# Reading a minibinder interface on a winged helix protein

The target is a winged helix DNA-binding protein from Alphaproteobacteria, or possibly one domain of it.

Target sequence: MTVTHLELANTVERIYRRFADLLRVDLIRLGKDDISPAQVALLFNIGEDELSVRDLLDRGHYMGSNASYNLKQLAESGYVERQVMARDRRSARLKLTAKGHELCQALHELHEEYHDALTSNLEDQQEMETALRTLRRLEEFWTQTLRYGGVPVNGSVAVQEVRNRR

Its site combines helices, strands and loops, with nonpolar side chains lying among several arginines and a lysine. The binder is a 74-residue minibinder.

Starting binder sequence: EVDEELVELVRDALENGSEESIAKAAERLREHDPAVIPPLRDVVARYGGEEGRESFNLLLFLYYWDFDDAFRFQ

At the start, the binder's fourth helix lays L58, F61 and L62 against a target surface that includes V53, L56, L57, L71 and L94. Binder E54 hydrogen-bonds to target A67 and S68, while the first two helices reach target R54, L57 and R90.

Every structure and effect on binding here is computed, not measured. Each step applies substitutions to the running best, the top design so far.

## Step 1: S55R, L59Y and F61Y

This trio, compared with the running best, is predicted to reduce affinity. Binder S55 and L59 only graze target L57 and V53, whereas F61 rests against target L71, K72 and L94. The variant has no reliable modeled pose. All three side chains grow, so crowding is plausible, but none can be singled out.

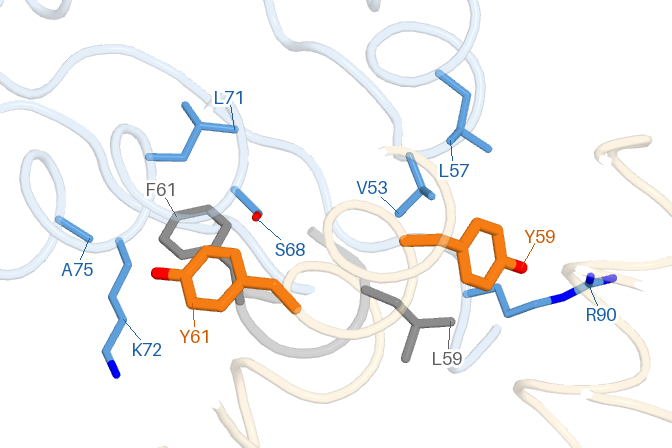
F61Y and L59Y near target V53, L71 and K72, with old side chains gray, new ones orange and target residues blue. In every panel, a dashed line is a polar contact in that particular model; the text follows the consensus of the predictions, so the two can differ.

## Step 2: I22V, L58Y and L62T

These substitutions seem to diminish predicted affinity sharply. Binder I22 contacts target V53 and R54, L58 contacts target L57, A67 and S68, and L62 contacts target S52, V53, L56 and R82. No dependable pose remains, perhaps because three fitted nonpolar side chains change shape at once.

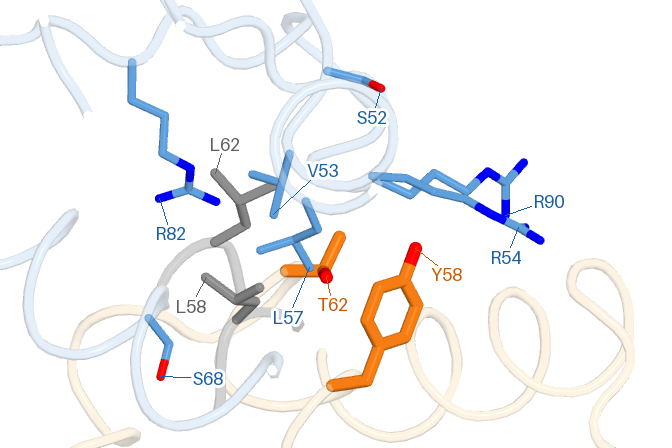
L62T and L58Y near target V53, L57, S68 and R82.

## Step 3: E15I, N57D and L58T

Bearing these substitutions, the binder is expected to bind much less strongly. Its E15 and N57 merely brush target R54 and S68, so L58 has the most contact to lose. Threonine is shorter, more polar and less suited to a helix, although without a trustworthy pose its role stays a guess.

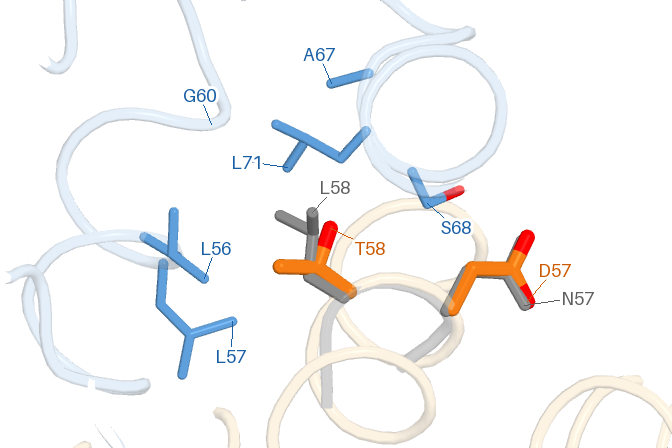
L58T and N57D laid onto the earlier pose, near target L57, A67 and S68.

## Step 4: D66L

The modeling suggests that D66L greatly loosens binding. Binder D66, in a loop, has only glancing contact with target R82, and the variant cannot be placed with confidence. A negative charge near that arginine may help, but the contacts do not explain so large a loss.

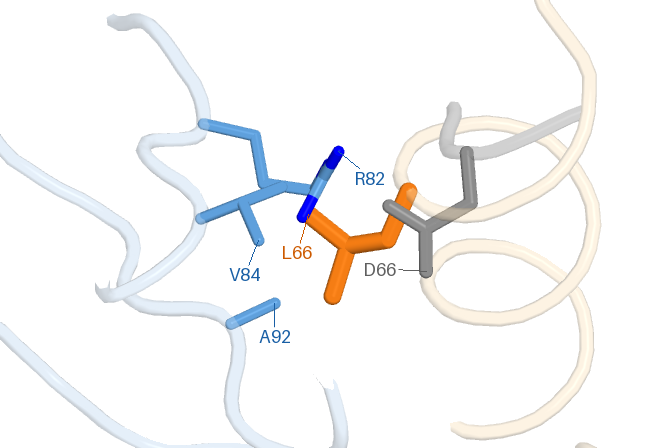
D66L laid onto the earlier pose, near target R82, V84 and A92.

## Step 5: E54L and D66Y

After this pair, the binder is predicted to hold the target far more loosely. Binder E54 accepts hydrogen bonds from the backbone of target A67 and S68 and from the S68 side chain, which leucine cannot do. No reliable pose emerges. Since replacing D66 is already costly alone, the effect of E54L cannot be separated.

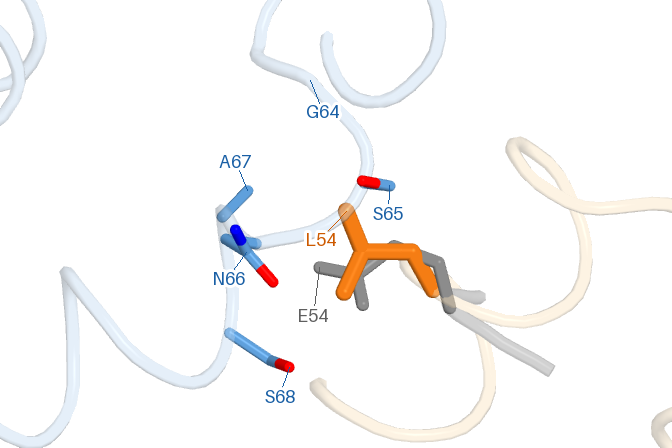
E54L laid onto the earlier pose, near target S65, A67 and S68.

## Step 6: E20D and F73P

This pair, compared with the running best, is predicted to enhance affinity. Binder F73 has no lasting target contact, but P73 settles against target Y69; proline rings often pack well on aromatic rings. Binder E20 skims target R90, while D20 lies near the like charge of target D88. The proline looks the likelier contributor, though neither is tested alone. Both carry forward.

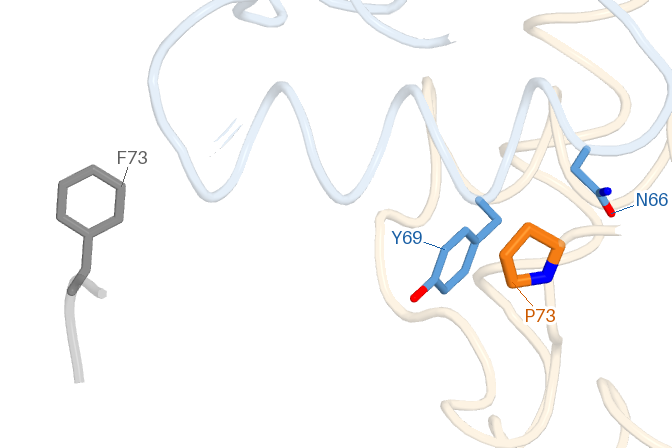
F73P near target N66 and Y69, with the old binder laid onto the new pose.

## Step 7: N16R and E27I

These substitutions seem to diminish predicted affinity. Binder R16 loses the faint contact N16 makes with target R54. Binder I27 touches target R90 as E27 does, but offers it no opposite charge. The pose also shifts, costing binder E54 its hydrogen bond to target A67 and binder L62 its contact with target S52, so the loss may arise away from the substituted positions.

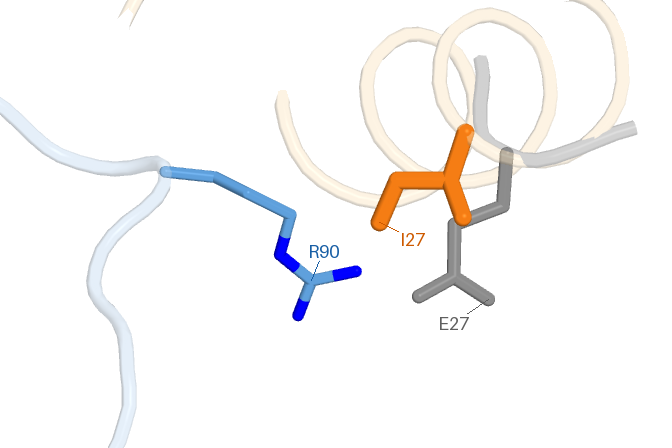
E27I beside target R90, with the old binder laid onto the new pose.

## Step 8: G17R, V43A and Y63L

Bearing these three, the binder is expected to bind more strongly. Its G17 offers just a backbone hydrogen bond to target R54. R17 lies along target R54, L57 and D58, hydrogen-bonds to the L57 backbone and forms a salt bridge with D58. Arginine suits such a spot, having a long stem for packing and a charged tip.

Binder position 43 stays out of contact, and L63 gives up most of tyrosine's packing on target V53, S91 and A92. As the pose shifts, binder D66 gains a salt bridge with target R82 and binder E19 loses one with target R93. R17 is the probable source of the gain, but all three carry forward together.

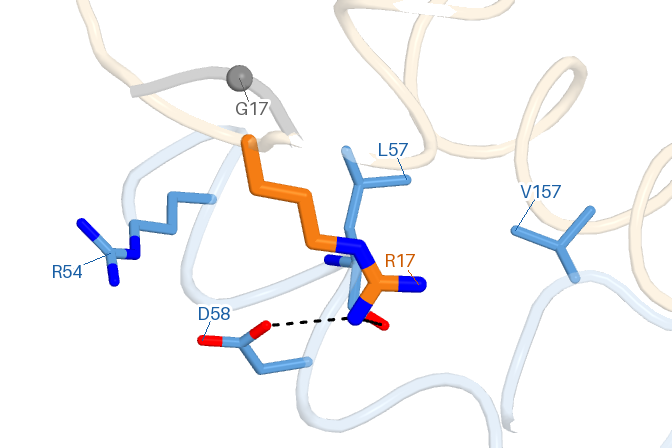
G17R near target R54, L57 and D58, with the old binder laid onto the new pose.

## Step 9: E54W

The modeled complex suggests that E54W greatly loosens binding. Glutamate's hydrogen bonds to target A67 and S68 disappear, and tryptophan leans on target G60 and H61 instead. The pose moves, parting binder L58 from target A67 and binder F61 from target L94, though other packing appears. Together with E54L, this implies that nonpolar bulk is a poor replacement for a hydrogen-bond acceptor here.

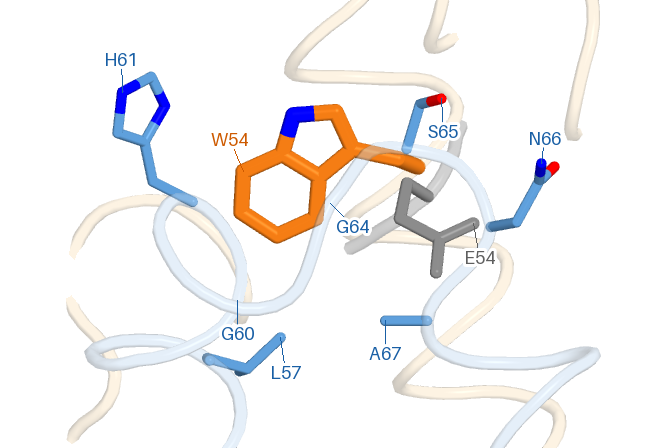
E54W near target G60, H61 and A67.

## Step 10: G48E, L58P and L62A

After these substitutions, the binder is predicted to hold on far more loosely, and its pose is uncertain. Binder G48 lies clear of the target. Proline at 58 may distort the helix where it meets target A67 and S68, and alanine at 62 is probably too short to cover target V53, L56 and R82 as leucine does.

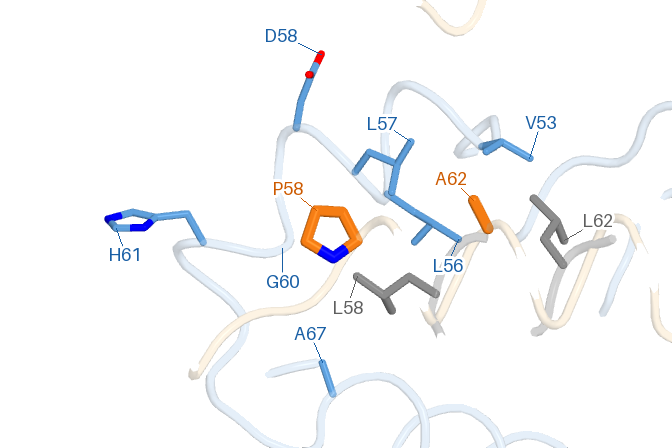
L62A and L58P laid onto the earlier pose, near target V53, L56 and A67.

## Step 11: L58K

L58K, compared with the running best, is predicted to reduce affinity severely. Binder L58 fits against target A67 and S68, while the lysine variant finds no convincing pose. This time the position is isolated. With tyrosine, threonine and proline also appearing in weaker designs, the likely need is a nonpolar, helix-friendly side chain of leucine's size.

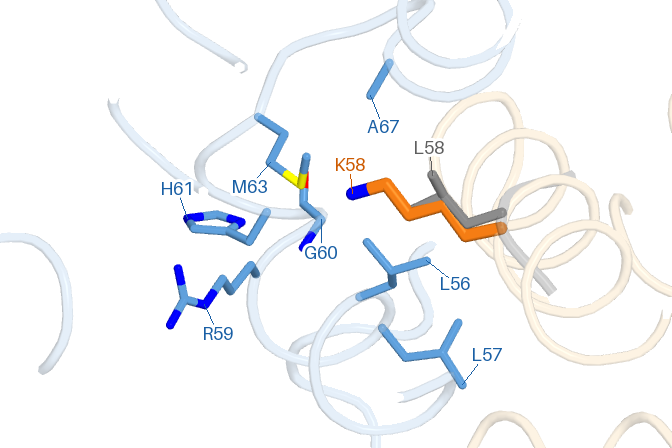
L58K laid onto the earlier pose, near target L56, L57 and A67.

## Step 12: E15L, F61Y and D69E

This trio seems to diminish predicted affinity greatly. Binder position 15 has no steady contact either way. Binder Y61 adds a hydrogen bond to the target L71 backbone but loses target L94. Binder E69 drops D69's salt bridge with target R82 and backbone hydrogen bond to target R89. Elsewhere, binder E54 loses its bonds to target S68, and binder D66 its salt bridge. The few new contacts apparently cannot repay these polar losses.

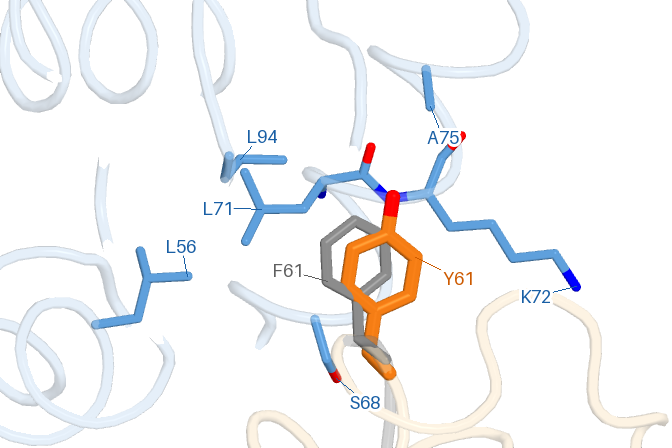
F61Y near target L71, K72 and L94.

## Step 13: A13G and N57Y

Bearing this pair, the binder is expected to bind much less strongly, with no reliable pose. Its A13 and N57 only graze target L57 and S68, so the contacts explain little. Glycine may destabilize the first helix, or the target may poorly tolerate anything but asparagine at binder position 57.

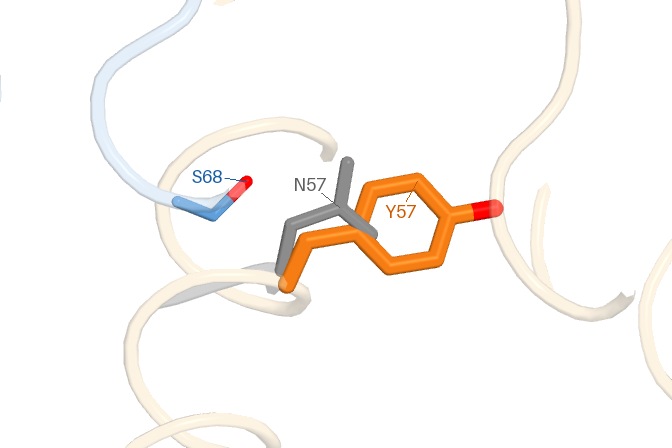
N57Y beside target S68.

## Step 14: W65P

The modeled complex suggests that W65P tightens binding. Binder W65 spreads over target A75, E81 and R82, with a backbone hydrogen bond to R82; proline only packs against R82. The pose shifts, however, so binder F61 now packs on and backbone-bonds to target R82, and binder L62 reaches target R93. Binder D66 loses its salt bridge. A small, rigid loop residue may let the neighboring helix seat better, and P65 carries forward.

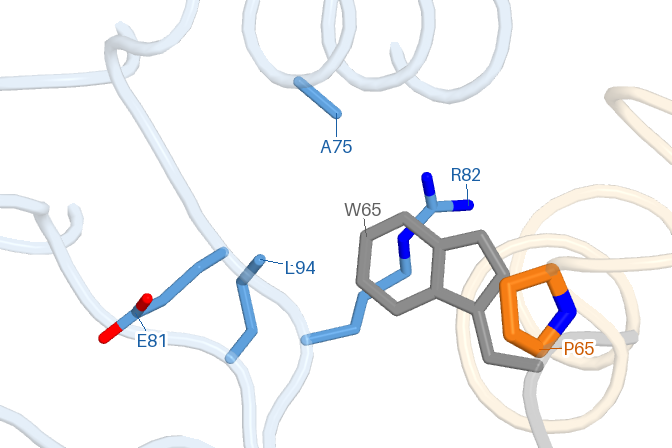
W65P near target A75, E81 and R82.

## Step 15: R17V, N57T and L62Y

After these substitutions, the binder is predicted to hold on far more loosely, without a dependable pose. Valine cannot reproduce binder R17's bonds to target L57 and D58, and N57 has only slight contact with target S68. Binder L62 sits among target V53, L56, R82, A92, R93 and L94. With smaller and larger replacements both in weaker designs, a close shape match seems likely, though never isolated.

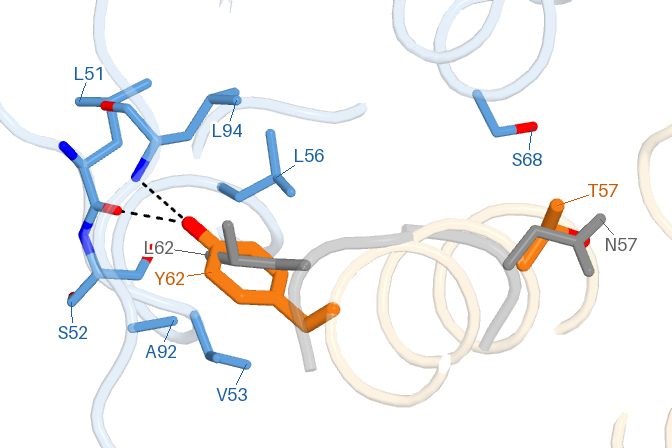
L62Y and N57T near target V53, L56, S68 and L94.

## Step 16: L14I, L59W and F61W

This trio, compared with the running best, is predicted to reduce affinity greatly. Binder I14 has less contact with target L57 than leucine does. The tryptophans gain no partners: W59 still skims target V53 and L57, and W61 repeats phenylalanine's contacts. Binder L62 loses target R93, and binder R72 approaches the like charge of target K72. These modest changes only partly explain the drop.

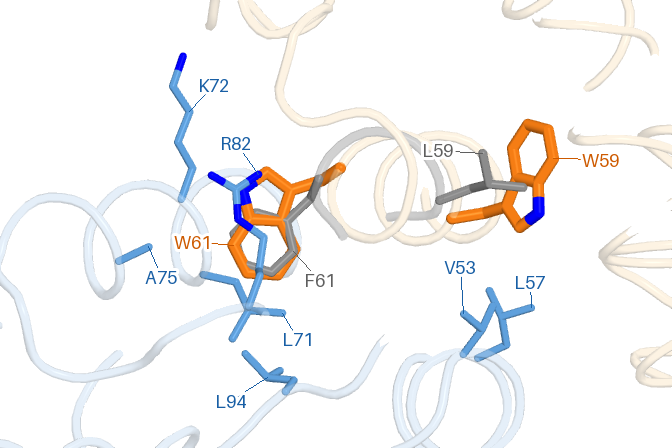
F61W and L59W near target V53, L57, L71 and L94.

## Step 17: L58F, F61P and D68Y

These substitutions seem to diminish predicted affinity sharply, leaving no credible pose. Phenylalanine may overfill binder L58's place against target L56, A67 and S68. Proline removes the aromatic ring that binder F61 sets against target L71 and L94, and tyrosine cannot keep binder D68's salt bridge with target K72. Any of these could contribute.

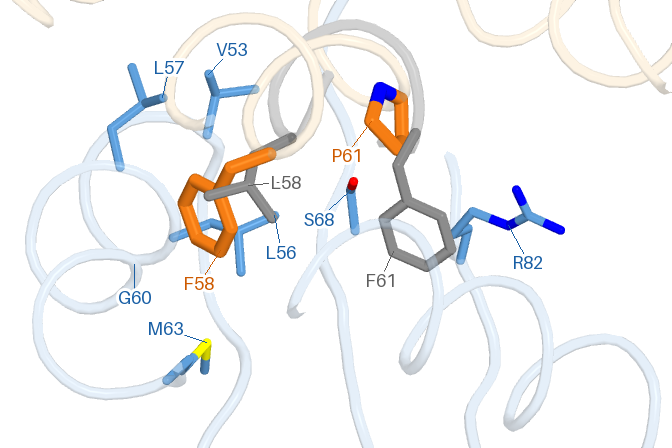
L58F and F61P laid onto the earlier pose, near target L56, S68 and R82.

## Step 18: I22L, E27D and R30D

Bearing these three, the binder is expected to bind more strongly. Its L22 keeps target V53 but releases R54, and D27 loses E27's salt bridge with target R90. Binder D30 forms a salt bridge with target R89, where R30 has no steady contact. Binder L63 also gains a backbone hydrogen bond to target R89, and binder Y64 packs against it. Charge reversal plausibly helps engage this arginine, though it is not tested alone. All three are kept.

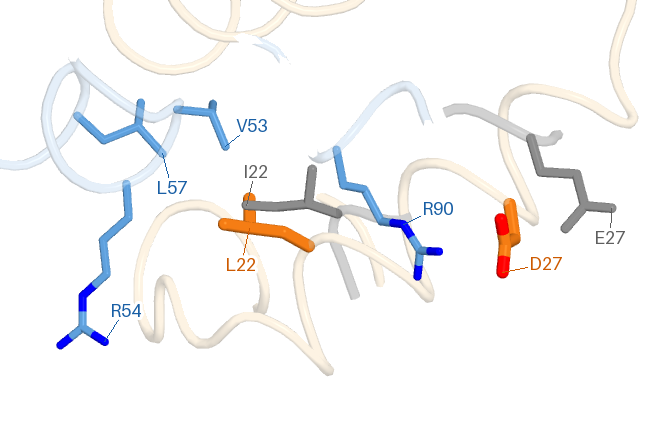
I22L and E27D near target V53, R54 and R90.

## What the target wants from a binder

The best design combines E20D, F73P, G17R, V43A, Y63L, W65P, I22L, E27D and R30D. It has a confidently modeled interface and is predicted to bind far better than the start.

Final binder sequence: EVDEELVELVRDALENRSEDSLAKAADRLDEHDPAVIPPLRDAVARYGGEEGRESFNLLLFLLYPDFDDAFRPQ

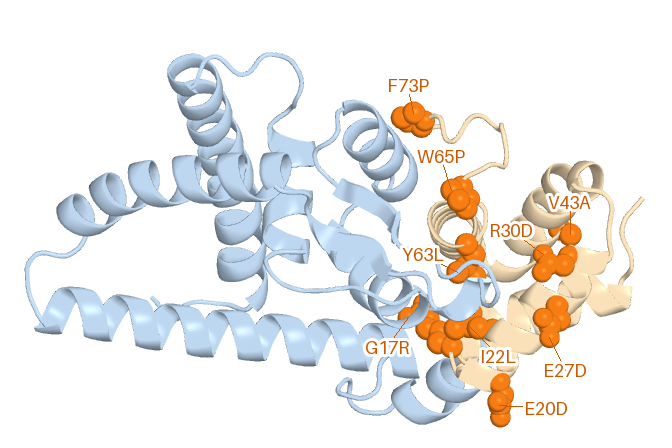
The final complex, with target pale blue, binder pale orange and side chains that differ from the start as orange spheres.

The predictions favor a core on the binder's fourth helix: glutamate at 54 to hydrogen-bond with target A67 and S68, leucine at 58 against target L56, A67 and S68, phenylalanine at 61 against target L71 and L94, and leucine at 62 among target V53, L56 and R82. Single substitutions support 54 and 58; the case for 61 and 62 rests on combined changes.

Around that core, they favor a small, rigid proline at binder position 65 and retention of D66. With less certain individual credit, they also favor arginine at 17 facing target D58, aspartate at 30 facing target R89, and proline at 73 against target Y69.

The predictions argue against nonpolar replacements at binder positions 54 and 66, a positive charge at 58, and prolines or resized side chains in the helical core. At this site, added bulk appears less useful than a close fit with well-placed polar partners.